Designing a helical minibinder against a Clostridium ESAT-6-like protein

The site on this ESAT-6-like protein from Clostridium is a long, almost entirely helical surface where aliphatic and aromatic side chains lie among polar and charged ones. The chemical problem is to cover the nonpolar parts with side chains of matching shape while leaving the polar groups access to water or to a partner. The starting binder has 93 residues and lays two helices along the site.

Target sequence, which may be one domain of the protein: MSRVEVDVEEFKRAAQTFITAADNCKAMEYKIKQVTEGLLNTWEGDTKKAFRNEYNDLTKGMYNYDEMLRIIADDINRIGESFKEVDNELKKSILK

Starting binder: MKELLRKLLNRIFKKLFKIYKKFLKKWEKFVKFLEKLAGAAIREGDDEEFVKVIEKVVKELEEIIEELMEKEENLKKELERQLEKEKEKKKKK

The two are predicted to dock like this:
């Protein structure tokens, strides 16, 4: 087994970790939205306004994390494929 | 090429670390806010169902944070594994 081939698999696992983290971010935001809307439907007054304002402020900052993690995962996979291609070309050169 | 691979992995880990820390900080801030809200509700003698829902969300957030921290540690182990392979290659030569 080539040492470069093992390294490519590690890059794939790293990329998958970023994808999993992105999915967790999205799922958590959805769970929080469900809880927030349930609370707002049953609670009134100034506390409701404060909660909604803080939630909106936080979620505006959260939307980009999912996208950033997926973009980085794509970059990691491309890097791993590039090393695989370079290793294959080196093997061909040595055998010739 | 081996130094280039190590440099790239190091940059990737720095990016991951930075993004994880930003994400963790955002959720920690939200958890703190929810804890303050729950405390105020308890002090006012307010709705027990409201407090229970907040506590469930806090617990779920903490579990996600722990998962991300574990995956970060796994990535650190992979980097260390790469460095170990480089040392073994030099020793054989």
């Amino acid at each position: 087994m080539s040492r470069v081939e093992v390294d490519v698999e590690e890059f794939k696992r790293a990329a998958q970790t970023f994808i999993t983290a992105a999915d967790n971010c999205k799922a958590m935001e959805y769970k929080i939205k469900q809880v927030t809307e349930g609370l707002l439907n049953t609670w009134e007054g100034d506390t409701k306004k404060a909660f909604r304002n803080e939630y909106n402020d936080l979620t505006k900052g959260m939307y980009n994390y999912d996208e950033m993690l997926r973009i980085i995962a794509d970059d990691i996979n491309r890097i791993g494929e590039s090393f695989k291609e370079v290793d294959n070309e080196l093997k061909k050169s040595i055998l010739k | 090429m081996k130094e280039l691979l190590r440099k790239l992995l190091n940059r990737i880990f720095k990016k991951l670390f930075k993004i994880y820390k930003k994400f963790l900080k955002k959720w920690e801030k939200f958890v703190k806010f929810l804890e303050k809200l729950a405390g105020a509700a308890i002090r006012e003698g307010d709705d027990e169902e409201f407090v229970k829902v907040i506590e469930k969300v806090v617990k779920e957030l903490e579990e996600i944070i722990e998962e991300l921290m574990e995956k970060e540690e796994n990535l650190k182990k992979e980097l260390e594994r790469q460095l170990e392979k480089e040392k073994e290659k030099k020793k054989k030569k």

Every structure and binding outcome described here is computed, and none is measured. Each mutant is made from the baseline, the best design up to that point, and is compared with it. Changes always refer to the binder.

Mutant 1 is F30K+I65H. F30, in the first helix, lies against target I32, Y55 and L58, while I65, in the second, has no consistent target contact. Predicted affinity decreases, and both changes are dropped. The mutant cannot be placed reliably on the target. Putting a charge where a ring covered nonpolar side chains is a likely cost, although I65H may contribute.

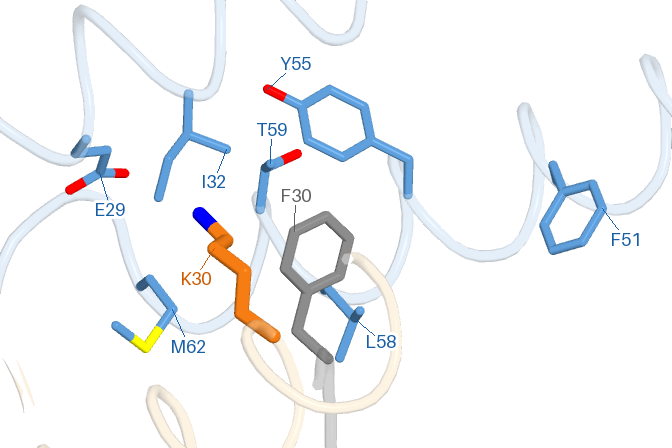
F30K among target I32, F51, Y55 and L58, with the old side chain in gray, the new one in orange and target residues in blue. Only one of the repeated predictions is pictured each time, with dashes for its possible hydrogen bonds; a bond that most other predictions lack is treated as absent in the text.

Mutant 2 is L34V+L37T+L61F. L34 has no regular partner on the target, L37 rests on target W43 and F51, and L61, in the second helix, meets target M28 and I32. This combination is expected to be a weaker binder and is set aside. Its binding geometry is uncertain. A short, polar threonine may cover the aromatic pair poorly, or phenylalanine may crowd position 61, but the effects cannot be separated.

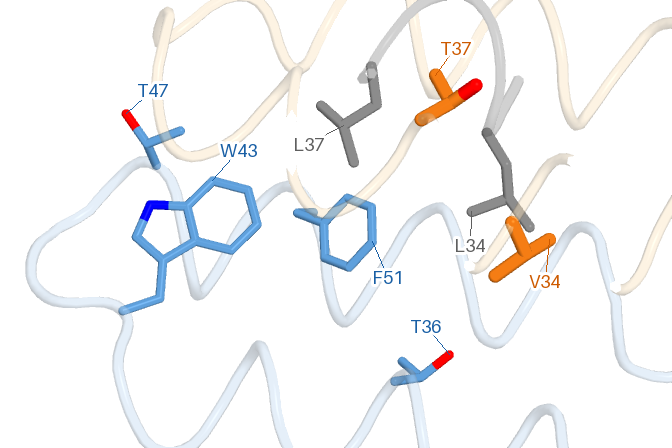
L37T and L34V near target T36, W43, T47 and F51.

Mutant 3 is K71Q, in the second helix, where the lysine leans on target T17. Predicted affinity is essentially unchanged, so the baseline stands. Glutamine keeps the T17 contact, while binder W27 loses touch with target E29. The positive charge appears dispensable here.

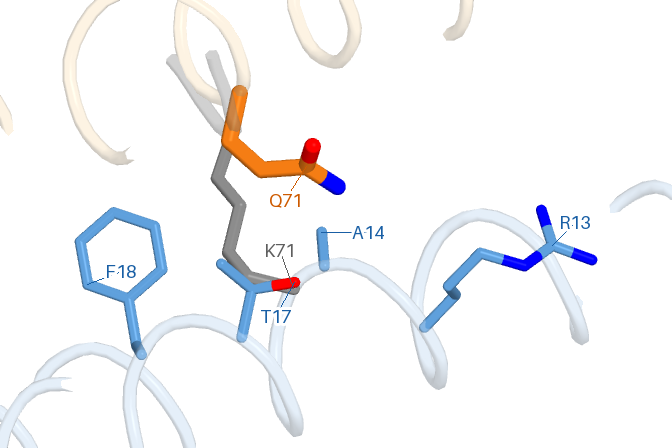
K71Q beside target R13, A14, T17 and F18, with the old binder overlaid on the new pose.

Mutant 4 is F23L+F30Y+K71E. F23, in the first helix, contacts target C25 and Y65, F30 covers target I32, Y55 and L58, and K71 meets target T17. The result is a predicted loss, and none of the changes is kept. No dependable model of the complex emerges. Tyrosine, like the earlier lysine, brings a polar group to the nonpolar patch under position 30, which may be unfavorable, but neither is tested alone.

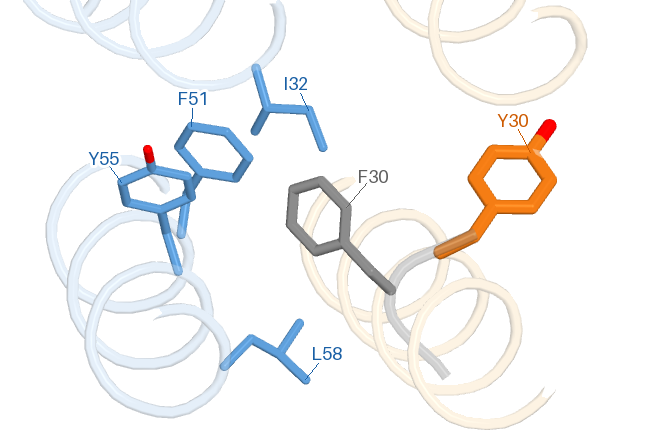
F30Y with target I32, F51, Y55 and L58, the mutant overlaid on the baseline's pose.

Mutant 5 is K89A, near the end of the second helix, where the lysine only grazes target R3. Predicted binding holds level, and the change is not adopted. Alanine makes no lasting target contact. Elsewhere, binder L5 and E60 reach target V86 and M28 respectively, and binder V57 leaves target V35. The lysine seems too peripheral to matter much.

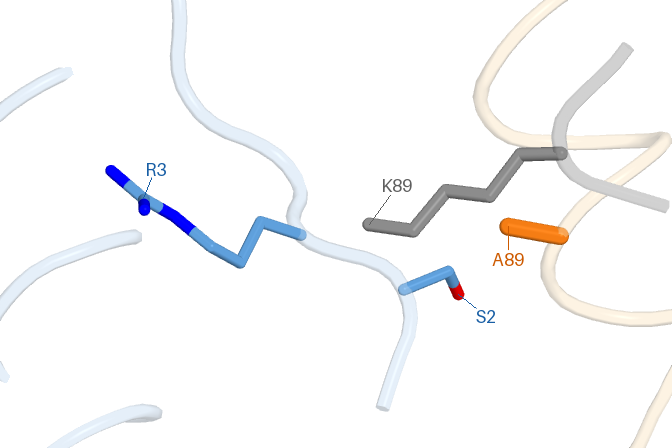
K89A near target S2 and R3.

Mutant 6 is L37M, replacing the leucine that sits against target W43 and F51. There is no clear predicted gain or loss, and leucine stays. Methionine keeps W43 and trades F51 for target T47. The binder also shifts, bringing its I12, F13 and F23 against target F18, A14 and M28 respectively. A flexible nonpolar side chain evidently serves about as well as leucine.

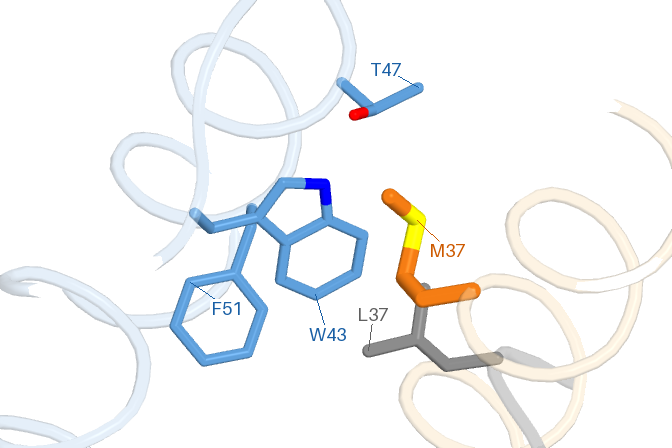
L37M against target W43, T47 and F51.

Mutant 7 is E88Y, at a position late in the second helix with no persistent target contact. It is expected to bind about as well as the baseline and is not retained. Tyrosine finds no partner either, so its ring probably adds nothing to the interface.

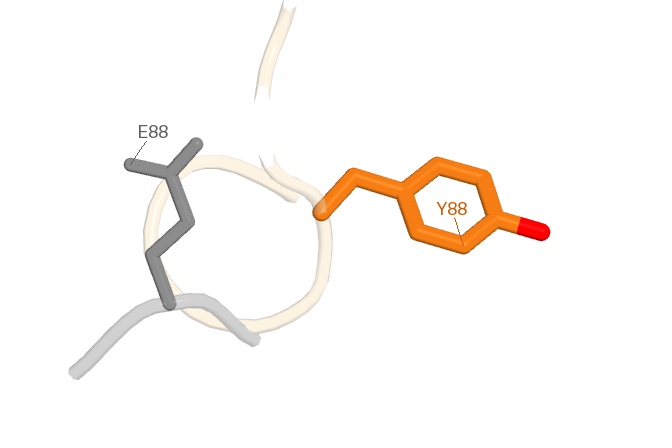
E88Y, with the old binder overlaid on the new pose and no target residue close enough to draw.

Mutant 8 is F23V+L34V+E60Q. F23 touches target C25 and Y65, L34 lacks a regular partner, and E60, in the second helix, brushes target K31. Predicted affinity increases, and this becomes the baseline. V23 keeps C25 and Y65 and adds target M62, V34 reaches target F51, and Q60 lies against target V35. The binder settles differently, with its I12 on target F18 and its F13 on target A14 and T17, while its F30 leaves target I32. Smaller side chains may let the first helix seat more snugly. No single change can take the credit, however, and both L34V and a different reduction at 23 appeared in earlier predicted losses.

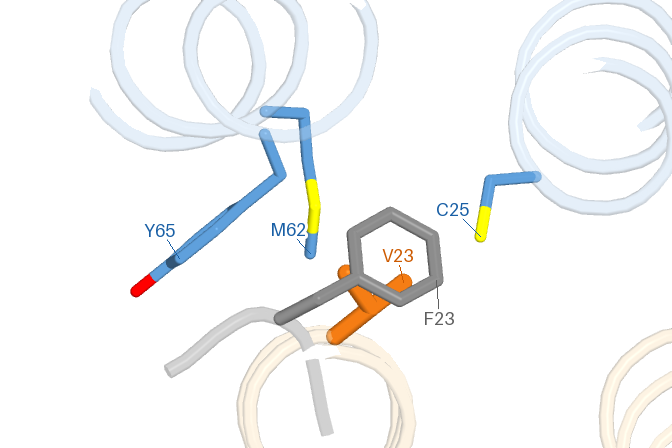
F23V among target C25, M62 and Y65.

Mutant 9 is I19S. In the shifted baseline, this first-helix isoleucine nestles against target Y65, M68 and L69. Predicted affinity decreases sharply, so isoleucine stays. The mutant has no well-defined position on the target. Serine is small and polar, and probably leaves this hydrophobic cluster unfilled.

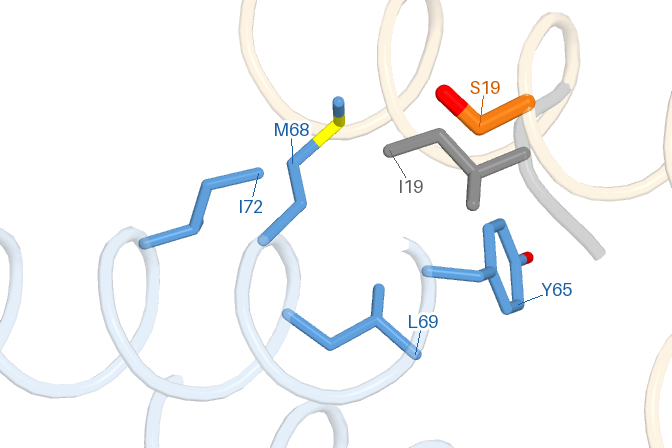
I19S facing target Y65, M68, L69 and I72.

Mutant 10 is L5V+I19F+I54V. L5, early in the first helix, touches target F11 and F83, I19 occupies the target's Y65, M68 and L69 cluster, and I54, in the second helix, contacts target W43. Together the changes are predicted to weaken binding, and they are discarded. V5 keeps its partners and adds target D7, F19 loses M68, and V54 gives up W43 for a glancing contact with target L39. The salt bridge from binder E86 to target R13 also disappears. A poorly fitting ring at 19 or thinner coverage at 54 could account for the result.

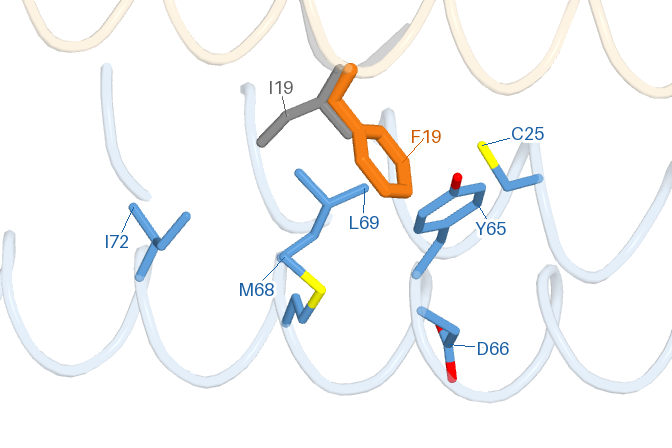
I19F surrounded by target C25, Y65, D66, M68, L69 and I72.

Mutant 11 is L75Q+E86L, both in the second helix. L75 rests on target T20 and A21, and E86 forms a salt bridge with target R13 but also sits close to the like-charged target E10. The predicted gain is large, and both changes enter the baseline. Q75 hydrogen-bonds to the backbone of target T17, while L86 has no stable target contact. Binder W27 gains target Y55 and T59, and binder L8 gains target F11, as binder L5 leaves target F83. The new hydrogen bond may suit this partly polar stretch, and relief of the E10 repulsion may outweigh the lost salt bridge. Their separate contributions are unknown.

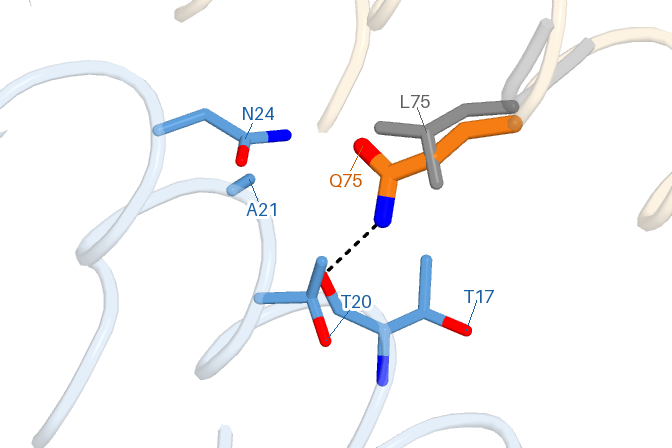
L75Q alongside target T17, T20, A21 and N24.

Mutant 12 is L5N, where the leucine now touches target E10 and F11. Predicted affinity stays about the same, and the baseline keeps leucine. Asparagine hydrogen-bonds to target D7 and lies against target F11 and F83. At this mixed edge of the site, a polar interaction plausibly compensates for reduced hydrophobicity.

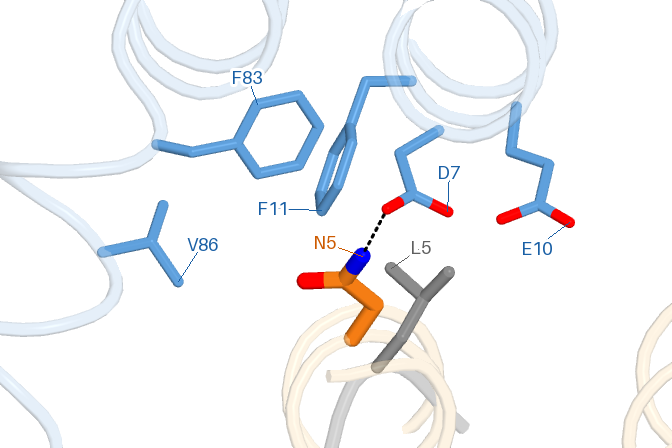
L5N near target D7, E10, F11, F83 and V86.

Mutant 13 is W27Y. This tryptophan, midway along the first helix, spans target M28, E29, I32, Y55, L58, T59 and M62. The mutant is expected to be a much weaker binder and is rejected. Tyrosine holds M28, I32, L58 and M62 but loses E29, Y55 and T59, and binder K26 comes away from L58. Aromatic character alone appears insufficient, since the broader indole is what reaches across this part of the site.

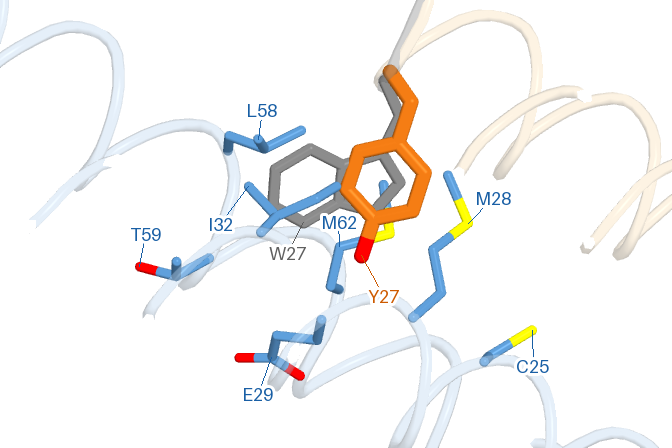
W27Y among target C25, M28, E29, I32, L58, T59 and M62.

Mutant 14 is L68M, in the second helix, where leucine sits against target N24, C25 and M28. This change is predicted to weaken binding greatly and is not kept. Methionine touches the same residues, and the only other difference in contacts is that binder W27 loses target T59. The contacts do not explain so large an effect, though leucine's branched shape may fit better.

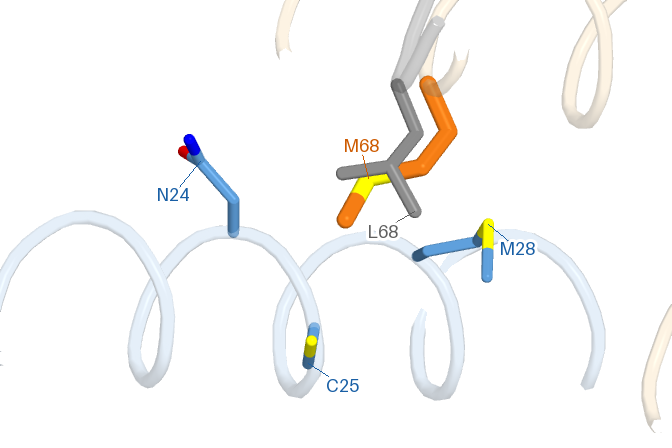
L68M against target N24, C25 and M28.

Mutant 15 is Q60E+E67N. Q60 contacts target V35, and E67, further along the second helix, forms a salt bridge with target K31. Predicted affinity decreases, leaving the baseline in place. E60 still touches V35, but N67 has no enduring partner. Losing the salt bridge is a plausible cause, and returning a charge to the neighborhood of V35 may add to it.

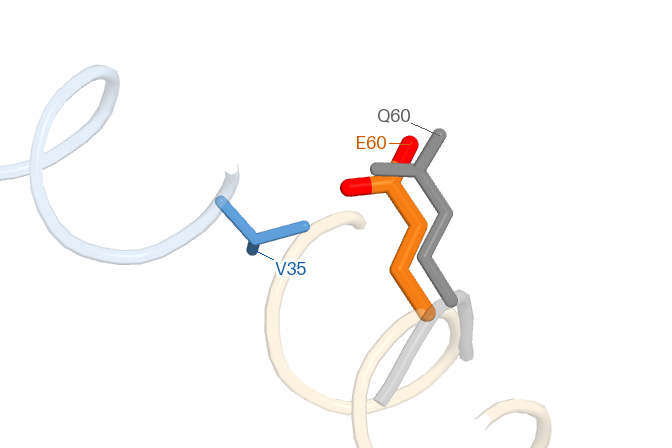
Q60E next to target V35.

Mutant 16 is I19D, again replacing the isoleucine held by target Y65, M68 and L69. A large predicted loss follows, and the change is dropped. The modelled complex is too uncertain to show new contacts. Aspartate offers little nonpolar surface, and burying its charge in this cluster would be costly, consistent with the serine result.

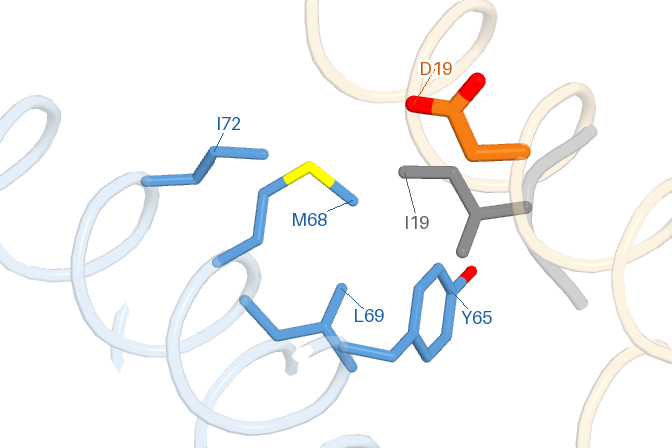
I19D facing target Y65, M68, L69 and I72.

Mutant 17 is L61K, at a leucine that now lies against target I32, V35 and T36. Predicted affinity decreases steeply, and leucine remains. No trustworthy binding arrangement is found. Lysine probably pays to shed water on a largely nonpolar patch where none of these residues can balance its charge.

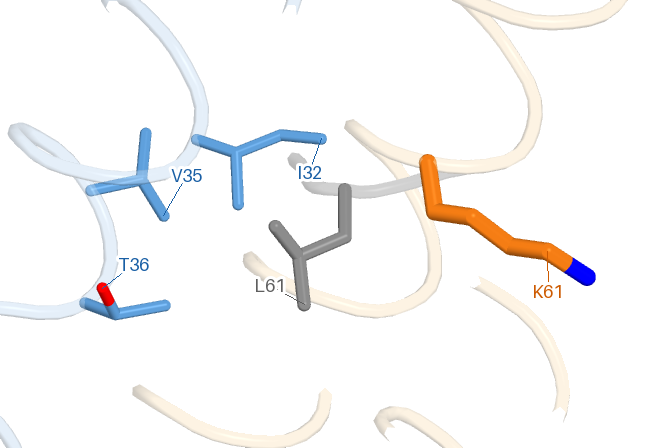
L61K with target I32, V35 and T36, the mutant overlaid on the baseline's pose.

Mutant 18 is L16I+I19G+F33A, all in the first helix. L16 touches target F18, I19 meets target Y65, M68 and L69, and F33 covers target A50, F51 and E54. The mutant is expected to be a far weaker binder and goes no further. Its placement on the target is unresolved. Glycine removes the side chain at 19 and tends to destabilize helices, which could be enough given the other results there. The roles of L16I and F33A remain open.

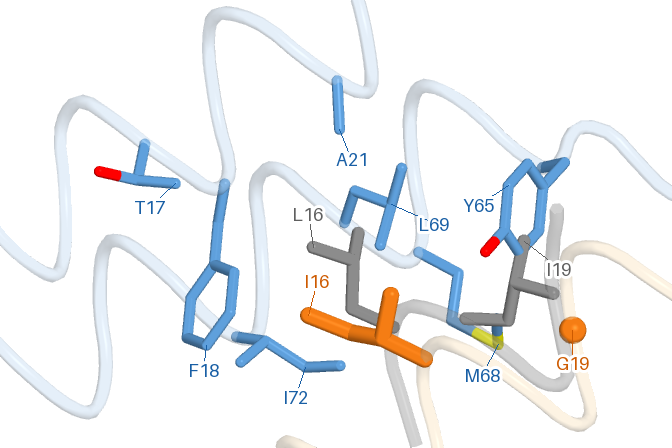
L16I and I19G near target T17, F18, A21, Y65, M68, L69 and I72.

Mutant 19 is K22D, in the first helix, where lysine lies against target Y65. The change is predicted to strengthen binding and joins the baseline. Aspartate also touches Y65, so the contacts leave the gain unexplained. One possibility is that an acid eases repulsion within this lysine-rich helix.

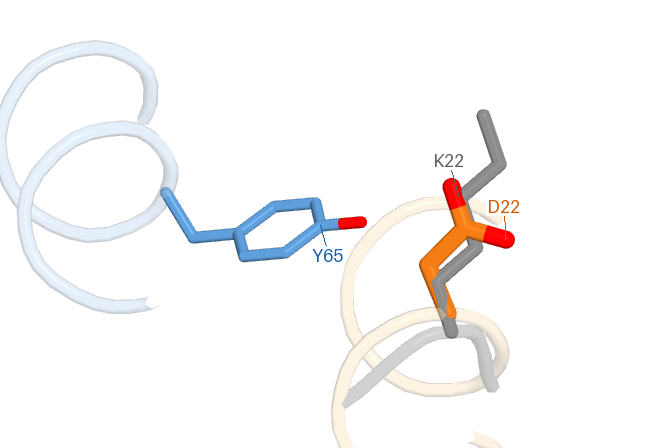
K22D beside target Y65.

Mutant 19 is the best design overall, carrying K22D+F23V+L34V+E60Q+L75Q+E86L. It is expected to be a much stronger binder than the starting design, and its interface is modelled with confidence.

Final binder: MKELLRKLLNRIFKKLFKIYKDVLKKWEKFVKFVEKLAGAAIREGDDEEFVKVIEKVVKQLEEIIEELMEKEENQKKELERQLEKLKEKKKKK

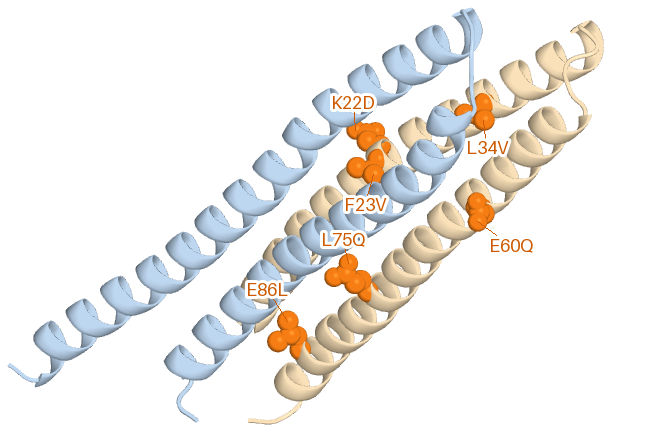
The final complex, with the target in pale blue, the binder in pale orange and the side chains that differ from the start as orange spheres.

The predictions favor a binder anchored by well-fitted hydrophobic side chains on both helices, with the clearest evidence at binder positions 19, 27, 61 and 68. They favor isoleucine at 19 against target Y65, M68 and L69, and tryptophan at 27 reaching from target M28 and I32 to Y55, T59 and M62. Leucine is preferred at 61, over target I32 and V35, and at 68, over target N24, C25 and M28. Binder F30, F33 and L37 cover the region around target F51, although the two phenylalanines are never changed alone and methionine is tolerated at 37.

Around this core, the predictions favor valines at binder 23 and 34 together with glutamine at 60, and a hydrogen-bonding glutamine at 75 together with removal of the acid at 86. Aspartate at 22 gives a predicted gain by itself, and the salt bridge from binder E67 to target K31 appears worth keeping. Binder positions 5, 71, 88 and 89 each accept a change with little predicted effect. The changes to avoid are small polar or charged residues at 19, a positive charge at 61, and even the conservative-looking W27Y and L68M.